Mutating an antibody Fv against a bacterial response regulator

The target is a bacterial two-component system response regulator: MEKKILVVDDEPKIVQVITSRLKANHYETCAAFDGMQAVHLAHEQKPDLIILDIRMPAGGGMSVYKNLKMSSDTATIPIIFLTADASPETREKVLEMGAEGFITKPFDSEDLMKKVNDILGEGA

The starting Fv is: VH: QVQLVESGGGVVQPGGSLRLSCAASGFTFSSFSMHWVRQVPGKGLEWVAIIHYLPGVIYYADSVQGRFTISRDNSKKTLFLRMNSLRAEDTAVYYCAKSETRSFALDYWGQGTLVTVSS VL: DIQMTQSPSTLSASVGDRVTITCRASQGISNYLAWYQQKPGKAPKLLIYKASNLQSGVPSRFSGSGSGTEFTLTITSLQPEDFATYYCQQEEDFFTFGQGTKVEIK

The predicted pose of the binder on its target:
């Protein structure tokens, strides 16, 4: 059974780029474009990984993260944050929260896939 | 043209119930998130609830959580708000409003319907 | 909850004046902010979305600016039809309105 990845970003072109790369590497994908949708789909689809933009409408990424960590059926899903803010301050905050990783926009396709593969145990 | 028409407002006693309706036309109703926003006469705006275009996705303001239920009938292009356990502070004009798919700015509003909670 | 604070609460102005209204968020909201105009007895009308984008049909004398925590609505030459109450609304963590700014005739 292929691993399923939920991609969350309010920019459809970003979602399309990421999902196209993930599908090419044999991952199943689903997409959300706001925080309300992200929380709903995490519960409904039970993905193996969530790639989550920090800034988006109707529930920002930090609010989504907190919500998912409070529920037992979603609390163990690993989360990689996606952000245009490359500052060390943002990176430190994200890692202190316990997120599995951090990706800066614009992103390198190889860096994205390496982080995904490392978390999901794909490798050999 | 986009039109939103609220109905169902009136006078009700504290602890009572009321159901508001909003008839929508001029757009593909099922493709958009819909909101209720209220305003005490002479006061500011307060967001009440949203029902997302994605089925089953609903959120409420803390002040109404557990007492109000938002719903929609996409085949009838109608938005609803069922208000239970009404309180004096729920007295307001209630507006139906539409947002864009990926923007939550409220681009079209109805005329509002007055709800008065009074002994 | 993200709190939205508008200033001033009331503003007296004359036709032709430049008017500036400020909205401050209690935490960063990127550009997820809208501005609305409301005339007495009427529903609010969207003016600006995503902090700086003018809604279709809104006169070009209205403009919005800002990001993060501080936002400004500007009317460059106030017209008689612009005497109204103005609200900001954040859209990042659900939806919170500012308390409003009433623009009155001097």
């Amino acid at each position: 059974m292929e691993k399923k990845i939920l991609v969350v970003d309010d920019e459809p072109k970003i979602v399309q780029v990421i999902t196209s790369r993930l599908k090419a590497n044999h991952y199943e994908t689903c997409a959300a474009f706001d925080g309300m949708q992200a929380v709903h789909l995490a519960h409904e689809q039970k993905p193996d990984l969530i790639i989550l933009d920090i800034r988006m409408p109707a529930g920002g990424g930090m609010s989504v993260y907190k919500n998912l960590k409070m529920s037992s059926d979603t609390a163990t899903i690993p989360i990689i944050f996606l952000t245009a803010d490359a500052s060390p301050e943002t990176r430190e905050k994200v890692l202190e929260m316990g997120a599995e990783g951090f990706i800066t926009k614009p992103f390198d396709s190889e860096d994205l896939m390496k982080k995904v593969n490392d978390i999901l145990g794909e490798g050999a | 043209q986009v039109q939103l028409v609220e109905s169902g407002g009136g006078v009700v006693q504290p602890g009572g119930s009321l159901r508001l309706s909003c008839a929508a036309s001029g757009f593909t109703f099922s493709s958009f998130s819909m909101h209720w926003v209220r305003q005490v006469p002479g006061k500011g705006l307060e967001w009440v609830a949203i029902i997302h275009y994605l089925p089953g996705v609903i959120y409420y303001a803390d002040s109404v959580q557990g007492r109000f239920t938002i719903s929609r009938d996409n085949s009838k292009k109608t938005l609803f708000l069922r208000m239970n356990s009404l309180r004096a502070e729920d007295t307001a004009v209630y507006y139906c409003a539409k947002s864009e798919t990926r923007s939550f700015a409220l681009d079209y509003w109805g005329q509002g319907t007055l709800v008065t909670v009074s002994s | 909850d993200i709190q939205m604070t508008q200033s001033p609460s009331t503003l007296s102005a004359s036709v032709g004046d430049r008017v500036t209204i400020t909205c401050r968020a209690s935490q960063g909201i990127s550009n997820y902010l809208a501005w609305y105009q409301q005339k007495p007895g009427k529903a609010p009308k969207l003016l600006i979305y995503k902090a700086s984008n003018l809604q279709s049909g809104v006169p070009s004398r209205f403009s919005g600016s800002g990001s993060g925590t501080e936002f400004t609505l500007t009317i460059t030459s106030l017209q008689p039809e612009d005497f109204a109450t103005y609200y900001c609304q954040q859209e990042e963590d659900f939806f919170t309105f500012g308390q409003g700014t009433k623009v009155e005739i001097k």

The site has two adjoining parts. A helix carrying M36, Q37, H40 and L41 faces mainly CDR-H2, while a loop running from I54 to G60, with D10 nearby, faces CDR-L1 and CDR-L3. CDR-H3 reaches that loop as well as D34 and P12.

Binder residues carry H: or L: for the heavy or light chain and are numbered sequentially along each; target residues have no prefix. Structures and outcomes alike are computed, so a prediction, not an assay, decides each verdict. Each variant is built on and compared with the baseline, the best design so far.

L:Y32->D replaces a CDR-L1 tyrosine that hydrogen-bonds to D10 and the R55 backbone and lies against R55, M56 and P57. The predicted effect on binding is a large reduction. The Fv can no longer be placed reliably on the target. Probably aspartate is too small to cover the loop, and its charge is unwelcome beside D10.

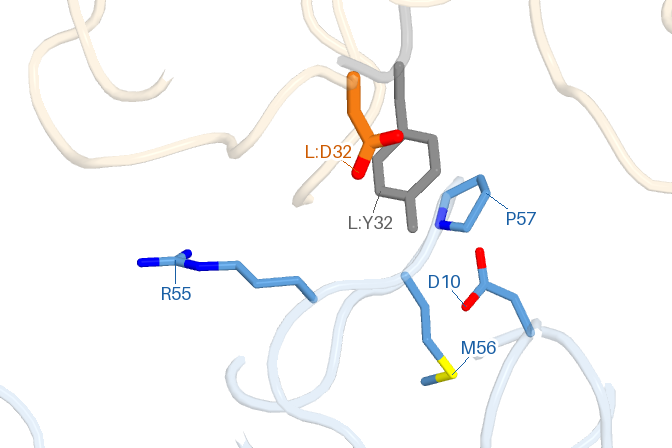
L:Y32->D is shown with the old side chain in gray, the new one in orange, and target D10, R55, M56 and P57 in blue. Here and below, any dashes link polar atoms that lie close in one sampled model; the description keeps to bonds found in a majority of the models.

H:Y53->F/L:E91->I changes a CDR-H2 tyrosine that hydrogen-bonds to Q37 and a CDR-L3 glutamate whose backbone bonds to that of A58. This variant outperforms the baseline in predicted binding, and both mutations are carried forward. H:F53 only grazes Q37, and L:I91 keeps its backbone bond, while L:E92 loses its own bond to A58. These contacts do not explain the gain, and neither mutation can be credited alone.

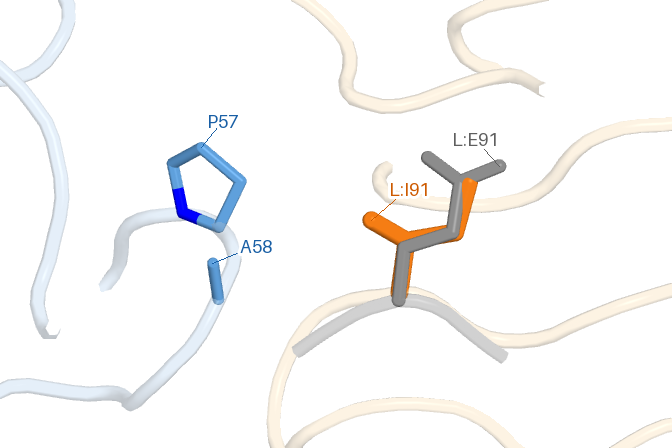
L:E91->I is shown beside target P57 and A58.

H:V57->F/L:F94->G alters a CDR-H2 valine touching M36 and H40, and a CDR-L3 phenylalanine covering M36, A58 and G59. In the model, the change seems to hurt badly. H:F57 reaches Q37, H40 and L41, H:H52 gains a hydrogen bond to Q37, and L:E92 settles against G60. However, L:G94 makes no lasting contact and L:E92 loses its salt bridge to R55, losses that plausibly outweigh the gains.

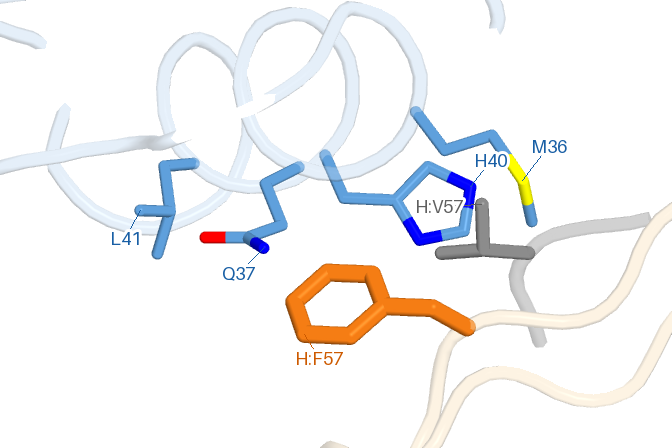
H:V57->F is shown with target M36, Q37, H40 and L41.

H:R102->M replaces a CDR-H3 arginine resting on P12. It is predicted to be neutral for binding, so the baseline stays. Methionine rests on P12 too, which suggests that this contact does not depend on the charge.

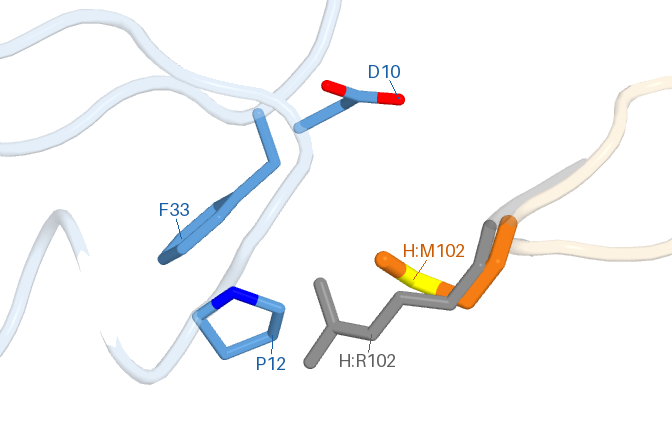
H:R102->M is shown near target D10, P12 and F33.

H:Y59->F/H:F104->S changes a CDR-H2 tyrosine against M36 and a CDR-H3 phenylalanine against D34, P57 and A58. The variant is predicted to perform far worse than the baseline. No dependable binding mode emerges. Losing a whole ring seems a likelier cause than losing a hydroxyl, but this pair cannot separate the two.

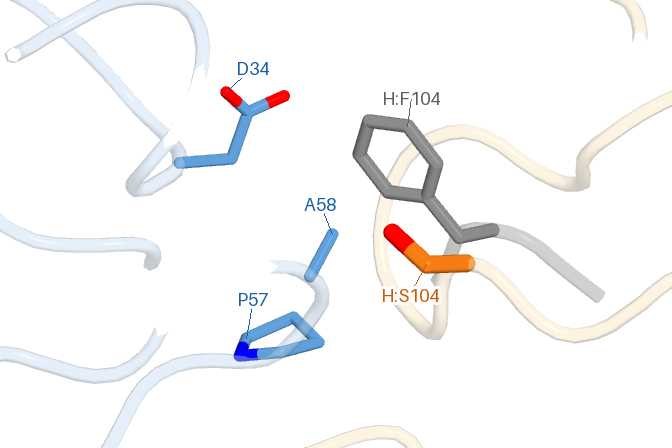
H:F104->S is shown with target D34, P57 and A58.

L:Y32->A cuts back the tyrosine that contacts D10 and the stretch from R55 to P57. The computed effect on binding is a large reduction. Alanine has no persistent contact with the target, and the salt bridge from L:E92 to R55 also goes. Since alanine adds no charge, lost bulk looks sufficient to do the damage.

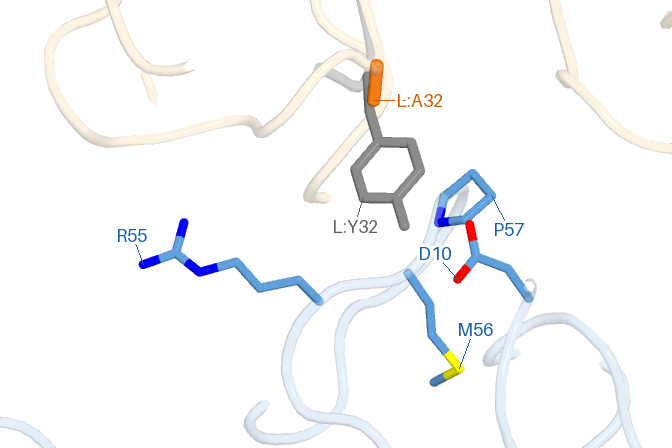
L:Y32->A is shown with target D10, R55, M56 and P57.

H:I50->S/L:D93->R replaces a CDR-H2 isoleucine lying against M36 and a CDR-L3 aspartate that just brushes S63. This variant falls far short of the baseline in predicted binding. Its position on the target becomes uncertain. Removing nonpolar cover from M36 could be responsible, as could adding a positive charge to the loop that engages R55.

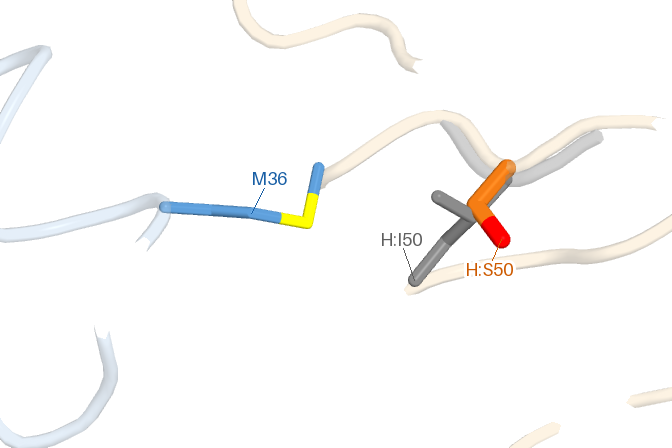
H:I50->S is shown beside target M36, with the variant laid onto the earlier design's pose.

H:F104->R changes only the ring that sits against D34, P57 and A58. The change seems to hurt modelled binding severely. One might imagine arginine pairing with D34, but no reliable complex is predicted. The nonpolar proline and alanine probably suit a flat hydrophobic ring much better than a flexible, charged chain.

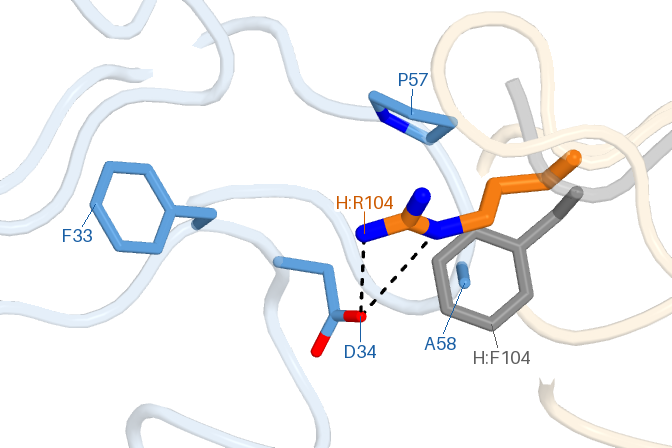
H:F104->R is shown with target F33, D34, P57 and A58.

H:Y59->F/L:Y32->M replaces two tyrosines, the first touching M36 and the second D10, R55, M56 and P57. The pair is predicted to be detrimental to binding. H:F59 now hardly reaches M36, while L:M32 keeps the loop packing but loses D10 and both hydrogen bonds. Methionine may be only a partial substitute for the ring, though either mutation could contribute.

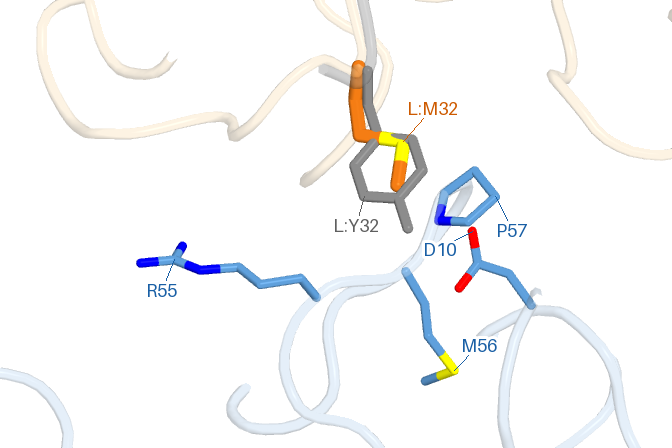
L:Y32->M is shown with target D10, R55, M56 and P57.

L:Y32->W exchanges the same light-chain tyrosine, with its hydrogen bonds to D10 and the R55 backbone, for tryptophan. The variant is predicted to perform better and becomes the baseline. L:W32 lies against D10, M56 and P57 with neither hydrogen bond. Taken with the other substitutions here, this suggests that a broad aromatic face matters more than the tyrosine's polar contacts.

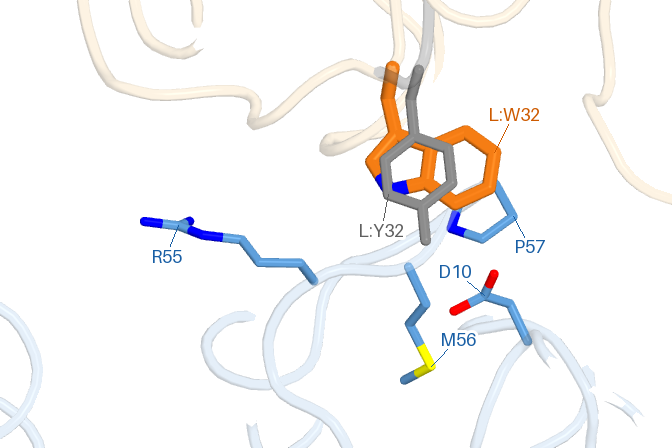
L:Y32->W is shown with target D10, R55, M56 and P57.

L:I29->G removes a CDR-L1 side chain that has no regular contact with the target. The predicted effect on binding is neutral, and isoleucine is retained. The glycine backbone does form a hydrogen bond to R55, but greater loop flexibility may offset any benefit.

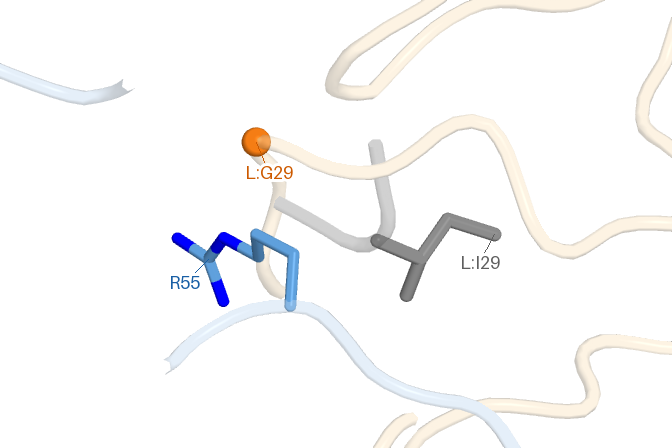
L:I29->G is shown beside target R55, with the old binder laid onto the new pose.

H:L54->F/L:E92->I changes a CDR-H2 leucine touching Q37 and the glutamate that pairs with R55 and bonds, backbone to backbone, with G59 and G60. This variant underperforms the baseline in predicted binding. H:F54 spreads over Q37, H40 and L41, and L:G28 and L:W32 gain hydrogen bonds to R55. L:I92 keeps the backbone bonds and still touches R55, but cannot form the salt bridge. That loss is a likely cause, although it is not isolated here.

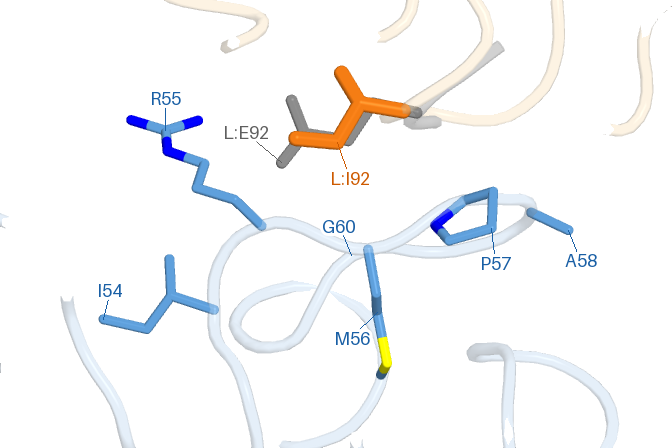
L:E92->I is shown with target I54, R55, M56, P57, A58 and G60.

L:F95->Y adds a hydroxyl to a CDR-L3 ring seated against A58. In the prediction, the change seems to hurt greatly. Tyrosine keeps only a glancing contact with A58. The hydroxyl may find neither room nor a polar partner, shifting the ring away.

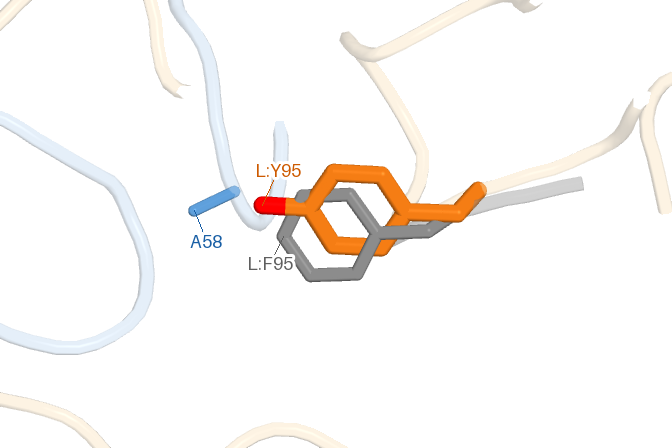
L:F95->Y is shown beside target A58.

H:P55->W replaces a CDR-H2 proline that only skims H40. It is predicted to be beneficial for binding and joins the baseline. Tryptophan lies across Q37, H40 and L41, neighbors on one face of the helix. It probably helps by burying more of that face while the existing contacts stay in place.

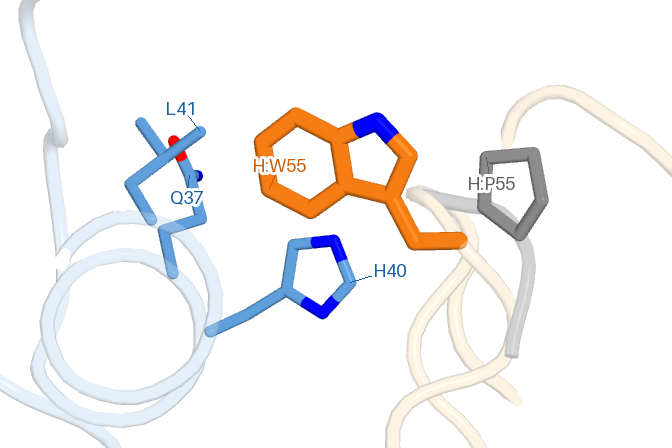
H:P55->W is shown with target Q37, H40 and L41.

H:F104->M puts a flexible nonpolar chain in place of the ring contacting D34, P57 and A58. The variant is predicted to perform worse than the baseline. Methionine holds on to P57 and A58 but loses D34. The penalty is milder than with arginine, suggesting that hydrophobicity does part of the job and the ring's shape does the rest.

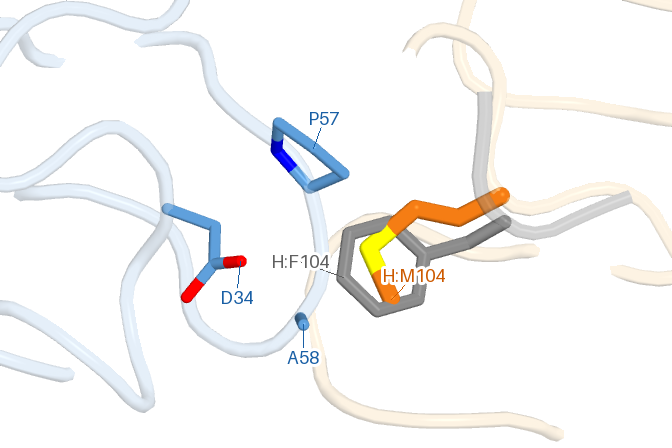
H:F104->M is shown with target D34, P57 and A58.

L:K50->R swaps one basic residue for another at a CDR-L2 position with no sustained target contact. The computed effect on binding is neutral, and lysine stays. Arginine does not engage the target either, which probably explains the indifference.

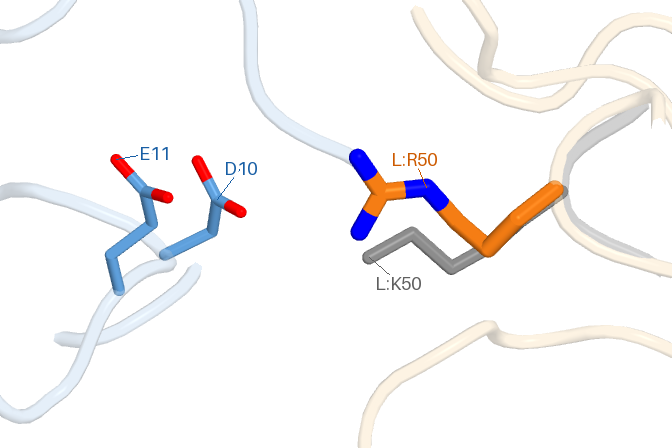
L:K50->R is shown with target D10 and E11.

The best design overall carries H:Y53->F/H:P55->W/L:Y32->W/L:E91->I. It is predicted to bind far better than the starting Fv, with a confidently modelled interface.

Its sequence is: VH: QVQLVESGGGVVQPGGSLRLSCAASGFTFSSFSMHWVRQVPGKGLEWVAIIHFLWGVIYYADSVQGRFTISRDNSKKTLFLRMNSLRAEDTAVYYCAKSETRSFALDYWGQGTLVTVSS VL: DIQMTQSPSTLSASVGDRVTITCRASQGISNWLAWYQQKPGKAPKLLIYKASNLQSGVPSRFSGSGSGTEFTLTITSLQPEDFATYYCQQIEDFFTFGQGTKVEIK

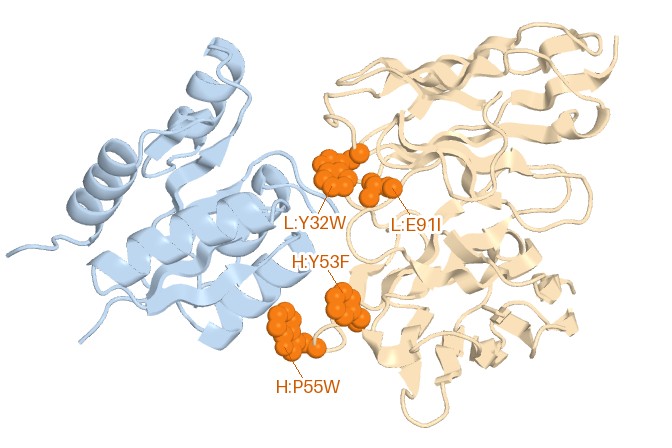
The whole final complex is shown with the target in pale blue, the binder in pale orange, and side chains that differ from the start as orange spheres.

On the target loop, the predictions favor aromatic cover around P57 and A58: tryptophan at L:32 and phenylalanine at H:104 and L:95. CDR-L3 adds backbone hydrogen bonds from L:91 to A58 and from L:92 to G59 and G60. Glutamate at L:92, pairing with R55, and phenylalanine at L:94, spanning M36 and the loop, also look worth keeping, though that evidence comes from double mutations. H:F53 and L:I91 are likewise supported only as a pair.

On the helical side, the predictions favor tryptophan at H:55 over Q37, H40 and L41, alongside the retained nonpolar contacts of H:I50, H:L54 and H:V57 and the hydrogen bond from H:H52 to D34. They argue against small or charged residues at L:32 and H:104, against a hydroxyl on the ring at L:95, and against gaining helix contacts at the expense of the grip on the loop.